Client: The target is the B30.2/SPRY domain of Drosophila melanogaster Protein gustavus.

Target sequence: PARIDILLDMPPASRDLQLKHSWNSEDRSLNIFVKEDDKLTFHRHPVAQSTDCIRGKVGLTKGLHIWEIYWPTRQRGTHAVVGVCTADAPLHSVGYQSLVGSTEQSWGWDLGRNKLYHDSKNCAGVTYPAILKNDEAFLVPDKFLVALDMDEGTLSFIVDQQYLGIAFRGLRGKKLYPIVSAVWGHCEITMRYIGGLD

Starting minibinder: GIDLTLEDAKEMYENIKDNIKDFVEKEGDKVSKEMLKDFLEDLNFQKRLLKAAKKEAIKKGKAAVASEAKEAIKLIEEFKKKAQ

A model of the two together, with the target as the first chain:
Amino acid sequence: PARIDILLDMPPASRDLQLKHSWNSEDRSLNIFVKEDDKLTFHRHPVAQSTDCIRGKVGLTKGLHIWEIYWPTRQRGTHAVVGVCTADAPLHSVGYQSLVGSTEQSWGWDLGRNKLYHDSKNCAGVTYPAILKNDEAFLVPDKFLVALDMDEGTLSFIVDQQYLGIAFRGLRGKKLYPIVSAVWGHCEITMRYIGGLD
Amino acid sequence: GIDLTLEDAKEMYENIKDNIKDFVEKEGDKVSKEMLKDFLEDLNFQKRLLKAAKKEAIKKGKAAVASEAKEAIKLIEEFKKKAQ
Repeated sequence: PARIDILLDMPPASRDLQLKHSWNSEDRSLNIFVKEDDKLTFHRHPVAQSTDCIRGKVGLTKGLHIWEIYWPTRQRGTHAVVGVCTADAPLHSVGYQSLVGSTEQSWGWDLGRNKLYHDSKNCAGVTYPAILKNDEAFLVPDKFLVALDMDEGTLSFIVDQQYLGIAFRGLRGKKLYPIVSAVWGHCEITMRYIGGLD
Repeated sequence: GIDLTLEDAKEMYENIKDNIKDFVEKEGDKVSKEMLKDFLEDLNFQKRLLKAAKKEAIKKGKAAVASEAKEAIKLIEEFKKKAQ
């Protein structure tokens, strides 16, 4: 897509802008903390029977925004989900689940299942990337990009410089925050804001 | 193959140990069959990674990494035996 290509050709975000768009240490499950020595990275405590989330600091309403997620594969467990959410999305649940995407308040890509979830109690998950056949698996590398276009109301992912297509539509008019949900203890996930295009 | 550094292998061991410890410490609370199943799936995923890492470490002559991977697999197997 042309606007994604334009943004990715621009100078990358400054450190100050990365920090502005980083994980919000005041908007998190109590089982998560933002690392003192790396403000772009959070750490999840090993808490059994818990699914835990943290939101980014900035709710996005306009423009195209791209950020990088670094989530080492060995730290994902069975329910590693990356996406966006409203300010009211739940940040904690007892048990193990794909919490991002479980309600109408979040939209998530489950990295292990290769499924998109939104309001998953009422709506079946959708295979993503869409070209996967029933018994194929797509291995999501440690680093990948999340592209949120609030002007078009779309969420997409970019893996190894390949645009995977539109994951979610219908996001226009909302205020959406980056979010992940995690179940594995001692996982550390880094979010690095790449840039925005108005 | 999965080519771990020694530091990575030690981190995996400690992470698995702490995750098992925390799960066992909640034994006083009611643990559903579904929650145990999900936790075992997480451990089985870790075991698959460790087996691949151990094979790669042996191939490359990284004995300390292979030893750490073996010990982490042992932790998982001991838990599974007890949880049966």

Consultant: All structures and outcomes here are computed predictions, untested by experiment.

Client: The binder's Asp22, in helix 1, rests against target Pro46 and Val47 and hydrogen-bonds to Ala48's backbone. Should we expect D22I to improve the binder?

Consultant: No, expect a decline. Isoleucine touches all three loop residues but loses the hydrogen bond, and binder Phe39 slips off target Tyr96. Its branched bulk may suit this loop poorly.

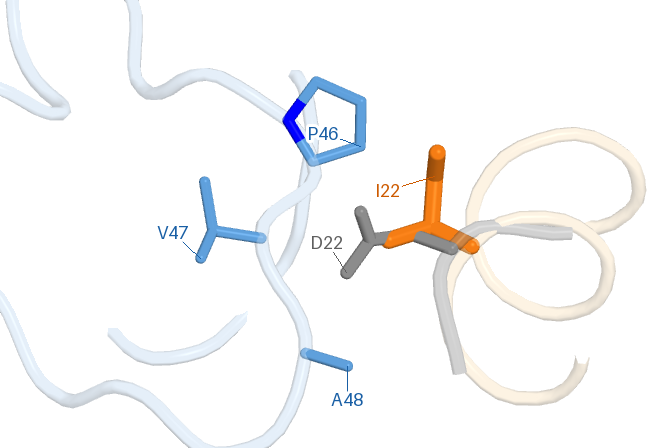
D22I beside target Pro46, Val47 and Ala48, with the old side chain gray, the new one orange and the target's residues blue. Only one of the repeated predictions is pictured each time, with dashes for its possible hydrogen bonds; the text follows the consensus of the predictions, so the two can differ.

Client: Binder Asp18 hydrogen-bonds to target His186, and Met35, in helix 2, touches target Gln49 and Val94. Predict the consequence of D18H, D22Q and M35Q together.

Consultant: Probably much weaker engagement, with no reliable placement of the binder. Losing both aspartates' hydrogen bonds may contribute, but no single substitution can be blamed.

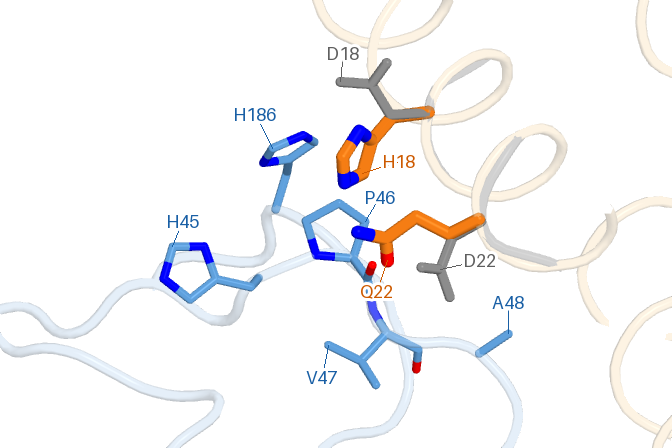
D22Q and D18H overlaid on the earlier pose, near target Pro46, Ala48 and His186.

Client: The binder's Asp42, in helix 2, touches target Trp184 and hydrogen-bonds to Thr78's backbone and side chain. Does D42S strengthen or weaken the complex?

Consultant: It is predicted to weaken it, and the binding geometry becomes uncertain. Serine is probably too short to keep those bonds.

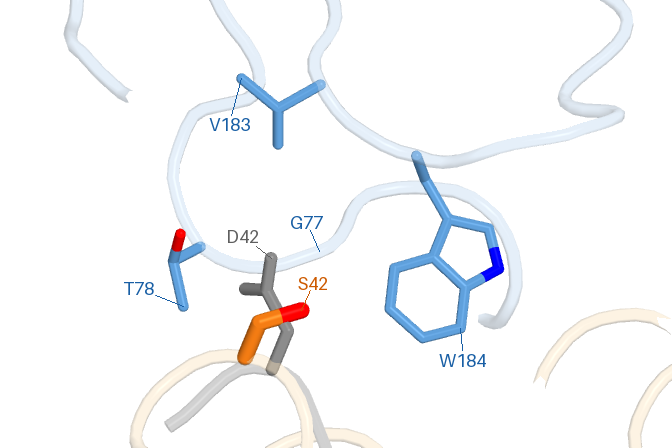
D42S beside target Thr78 and Trp184.

Client: Binder Asn19, in helix 1, lies against target Trp184 and Gly185, hydrogen-bonding to the glycine's backbone. Would N19F be an improvement?

Consultant: No, expect a large decline, with no dependable pose. Phenylalanine cannot make that bond, and its ring may crowd the loop.

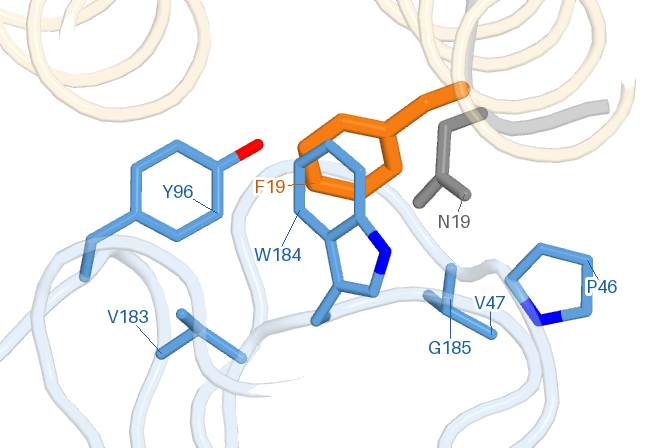
N19F beside target Trp184 and Gly185.

Client: Binder Glu11 forms a salt bridge with target Arg74. What follows from E11Q plus D18L and N19Y, which replace the partners of target His186 and Gly185?

Consultant: Probably much weaker engagement; the binder's position is unresolved. An aromatic residue at 19 may again be enough, though the other substitutions also remove polar contacts.

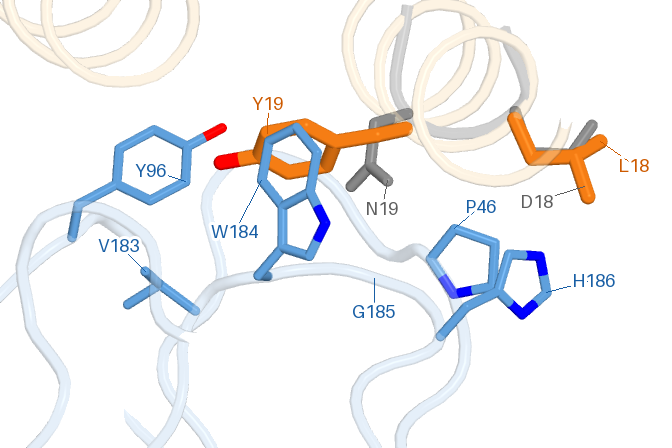
N19Y and D18L overlaid on the earlier pose, near target Trp184, Gly185 and His186.

Client: Like Glu11, binder Met12 contacts target Arg74, while Phe45 in helix 2 grazes target Thr73. Do E11W, M12E and F45L strengthen or weaken the complex?

Consultant: They weaken it greatly in the prediction, leaving no trustworthy pose. Disturbed charge pairing and packing around target Arg74 is one possible cause.

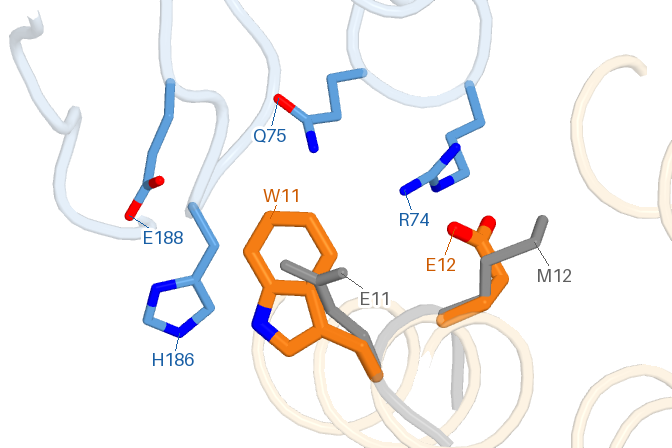
E11W and M12E overlaid on the earlier pose, near target Arg74 and Gln75.

Client: The binder's Asn15, in helix 1, leans on target His186. If we introduce N15D, should the binder improve?

Consultant: Yes, improvement is expected, and this becomes the working design. Asp15 keeps that contact and adds a salt bridge to target Arg74, plausibly the source of the gain. Binder Phe45 settles onto target Thr73, though binder Asp8 leaves Arg74 and binder Ile16 leaves Trp184.

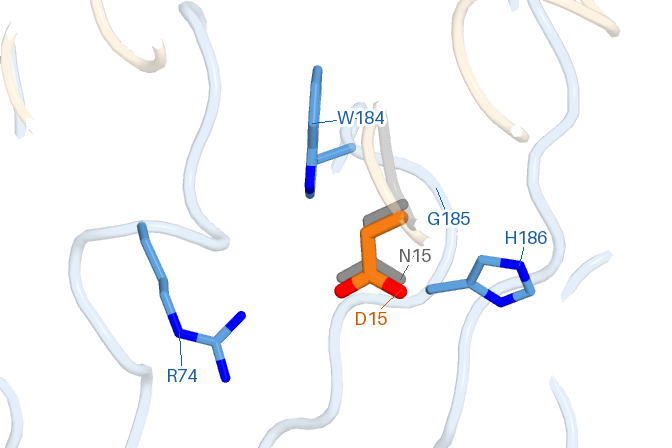
N15D beside target Arg74 and His186.

Client: Binder Phe39, in helix 2, now only brushes target Tyr96. Predict the consequence of F39N.

Consultant: Probably much weaker engagement, without a well-defined pose. So slight a contact doesn't explain that; the ring may support the binder's own helix packing.

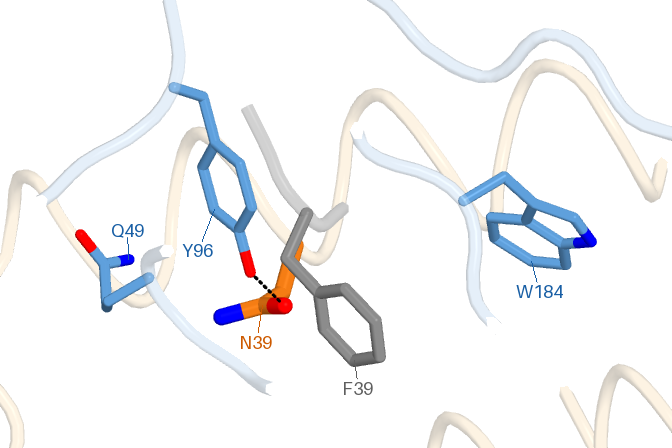
F39N beside target Gln49, Tyr96 and Trp184.

Client: Binder Asp42 still hydrogen-bonds to target Thr78 and touches Gly77 and Trp184. Does D42Q strengthen or weaken the complex?

Consultant: It is predicted to strengthen it greatly, and joins the working design. Gln42 keeps the Thr78 bonds and Trp184 contact and also reaches target Tyr96, so its extra length probably fills the site better. Binder Asp8 and Ile16 regain their contacts, while Asp15's salt bridge and some packing by binder Met35 and Phe45 disappear.

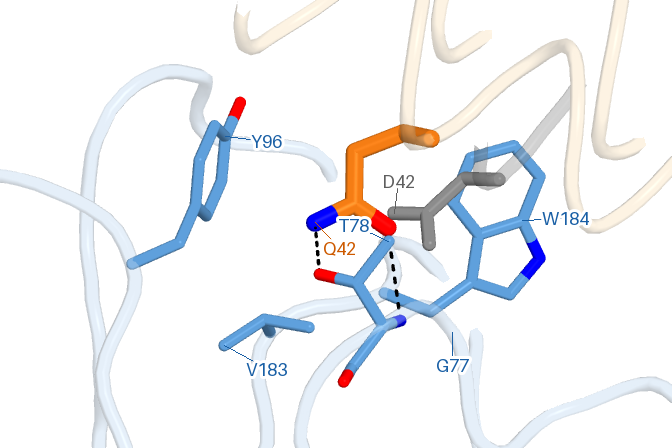
D42Q beside target Thr78, Tyr96 and Trp184.

Client: The binder's Asp8, early in helix 1, forms a salt bridge with target Arg74. Should D8E help?

Consultant: No, expect no meaningful change, so Asp8 stays. Glutamate makes the same bridge, suggesting that either length fits.

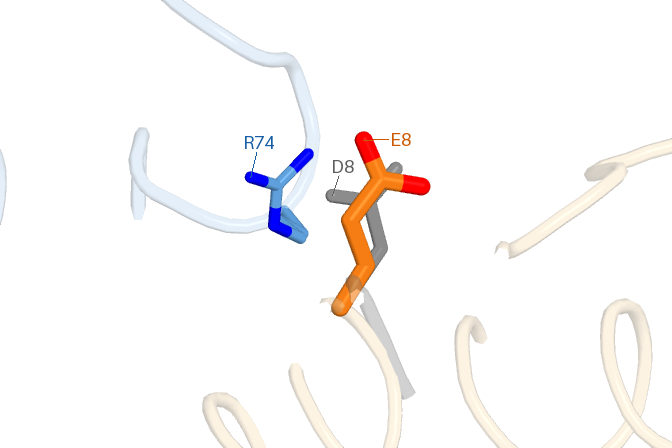
D8E beside target Arg74.

Client: Binder Gln42 spans target Thr78, Tyr96 and Trp184. What does Q42N mean for engagement?

Consultant: Probably weaker engagement. Asparagine retains the Thr78 bonds and Trp184 contact but misses Tyr96. Both residues are amides, so reach seems to be what matters.

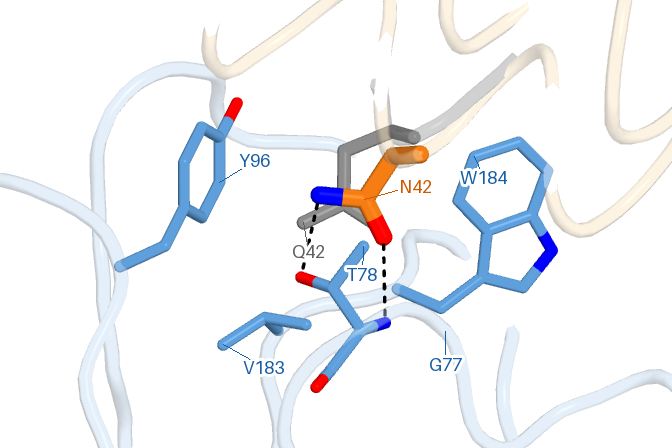
Q42N beside target Thr78, Tyr96 and Trp184.

Client: The binder's Leu49, in helix 2, sits against target Thr73 and Arg74. Does L49Q strengthen or weaken the complex?

Consultant: Neither, by prediction, and Leu49 stays. Glutamine only skims those residues, so this packing probably contributes little.

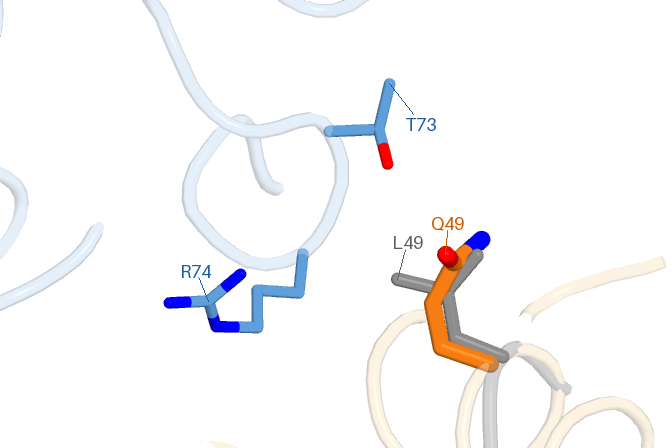
L49Q beside target Thr73 and Arg74.

Client: Binder Ile16 contacts target Trp184, which binder Leu43 grazes, and binder Phe45 covers target Arg76, Gly77 and Thr78. Should I16W, L43I and F45T improve things?

Consultant: No, expect a large decline. Trp16 still meets Trp184, Ile43 has no consistent target contact, and Thr45 reaches only Gly77. Target Arg74 regains its bridge to binder Asp15 but loses packing from Asp8. Removing the broad ring from the loop may hurt, though the substitutions aren't separated.

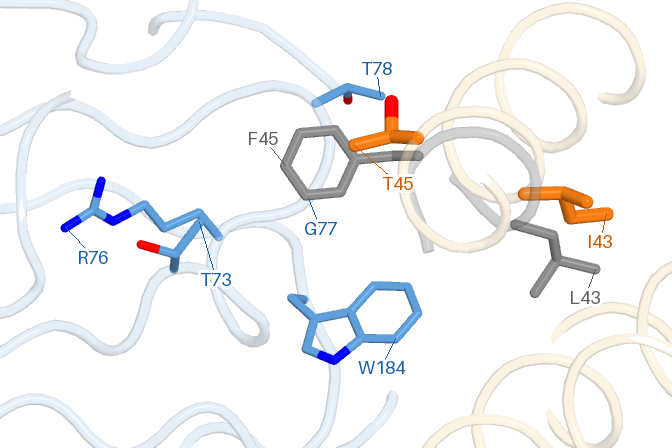
F45T and L43I near target Arg76, Gly77, Thr78 and Trp184.

Client: Binder Asp22 holds the target loop from Pro46 to Ala48, binder Met35 contacts target Gln49, and Glu27 in helix 1 has no steady target partner. Predict the consequence of D22A, E27F and M35V.

Consultant: Probably stronger engagement, and all three enter the working design. Ala22 touches only Pro46, Phe27 gains contact with Gln49, and Val35 preserves the packing and backbone hydrogen bond to Gln49. The new aromatic contact may outweigh the lost Ala48 bond, but the credit belongs to the set.

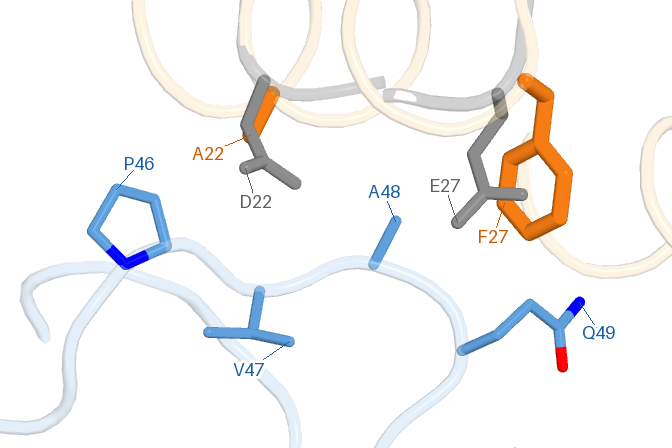
D22A and E27F beside target Pro46 through Gln49.

Client: The binder's Gln46, in helix 2, hydrogen-bonds to target Arg74's backbone and touches Trp184. Does Q46S strengthen or weaken the complex?

Consultant: It is expected to do neither, so Gln46 stays. Serine loses the bond and hardly reaches Trp184, and binder Phe45 loses target Thr78. The contacts don't explain this tolerance.

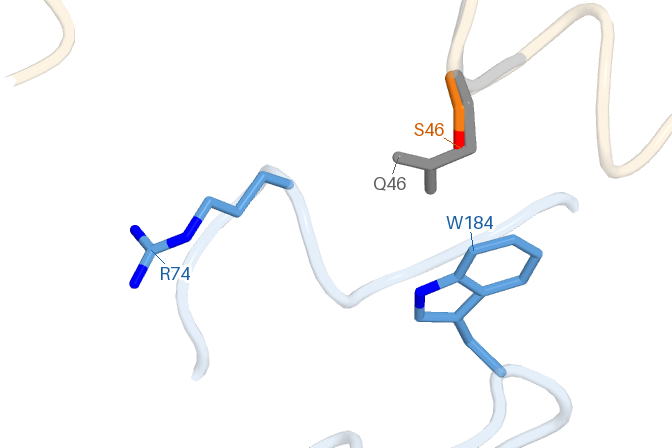
Q46S beside target Arg74 and Trp184.

Client: Returning to binder Asp8 and its salt bridge with target Arg74, should D8S bring improvement?

Consultant: No, expect no meaningful change; the working design keeps Asp8. Serine makes only glancing contact, so the bridge seems dispensable, perhaps because binder Glu11 also pairs with Arg74.

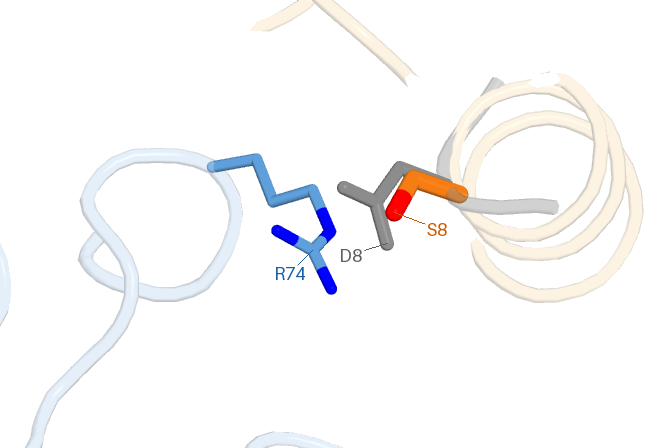
D8S beside target Arg74.

Client: Binder Asp8 and Gln46 engage target Arg74, and binder Asp15 touches target His186. What do you predict for D8N, D15M and Q46D?

Consultant: Probably weaker engagement. Asn8 trades the salt bridge for a hydrogen bond, Met15 touches target Gln75 and His186, and Asp46 keeps Trp184 but loses the backbone bond. Binder Ile16 and Leu49 lose their contacts too. Several small losses may add up, including the charge at 15.

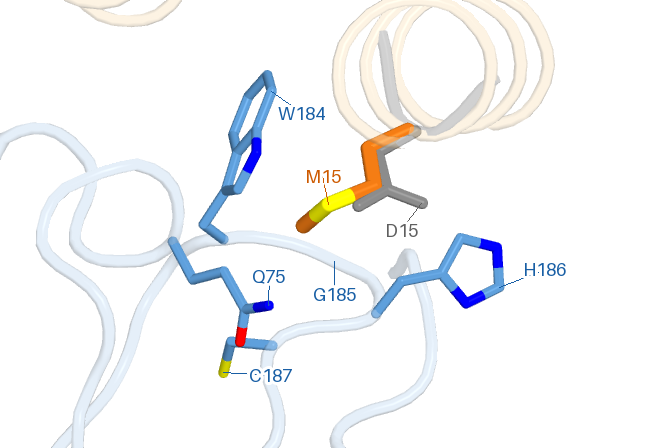
D15M beside target Gln75 and His186.

Client: Binder Asp15, Asp18 and Asn19 line the target from Trp184 to His186. Do D15Q, D18W and N19A strengthen or weaken the complex?

Consultant: They are predicted to weaken it greatly. Gln15 gains a bond to His186's backbone, but Trp18 merely brushes target Pro46 and His186, and Ala19 keeps only Trp184. Binder Ala22, Gln42 and Gln46 also shed contacts. The hydrogen bonds lost at 18 and 19 are a likely cause.

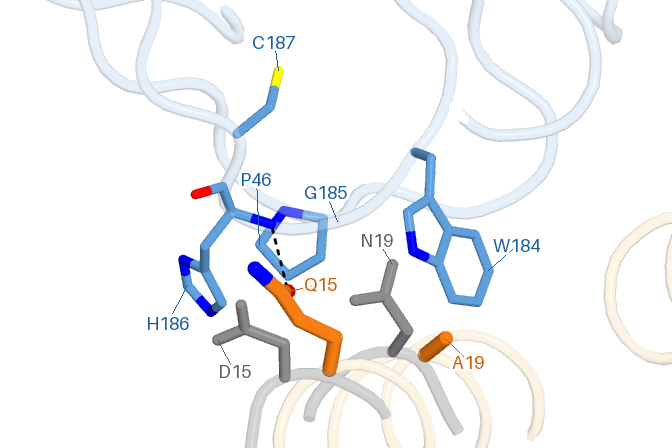
D15Q and N19A near target Trp184, Gly185 and His186.

Client: Which design is best overall?

Consultant: The one carrying N15D, D22A, E27F, M35V and D42Q. It is predicted to be far better than the start, with a confidently modelled interface.

Its sequence: GIDLTLEDAKEMYEDIKDNIKAFVEKFGDKVSKEVLKDFLEQLNFQKRLLKAAKKEAIKKGKAAVASEAKEAIKLIEEFKKKAQ

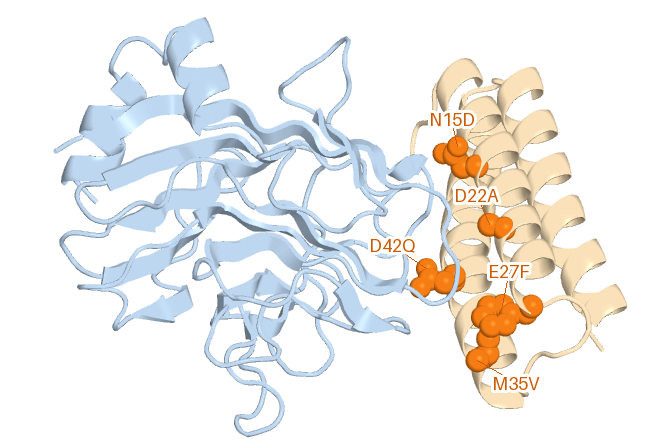
The final complex, with the target pale blue, the binder pale orange and the changed side chains as orange spheres.

Client: What does this target want from a binder?

Consultant: The predictions favor two helices offering well-placed hydrogen bonds to a surface made mostly of loops, with packing around target Trp184. Binder position 42 does best with glutamine, which bonds to target Thr78 and still reaches Tyr96. Position 19 favors a compact asparagine against target Gly185, and 15 an aspartate near target Arg74 and His186. Binder Phe39 is worth keeping despite its scant target contact.

Combined substitutions give less certain support to binder Asp18 at target His186, Glu11 and Met12 at Arg74, Phe45 over Gly77, and Ala22, Phe27 and Val35 along the target's Pro46 to Gln49 loop. Binder positions 8, 46 and 49 tolerate the single substitutions tried. The predictions argue against aromatic residues at 19, shorter side chains at 42, isoleucine at 22, and removing several polar contacts at once.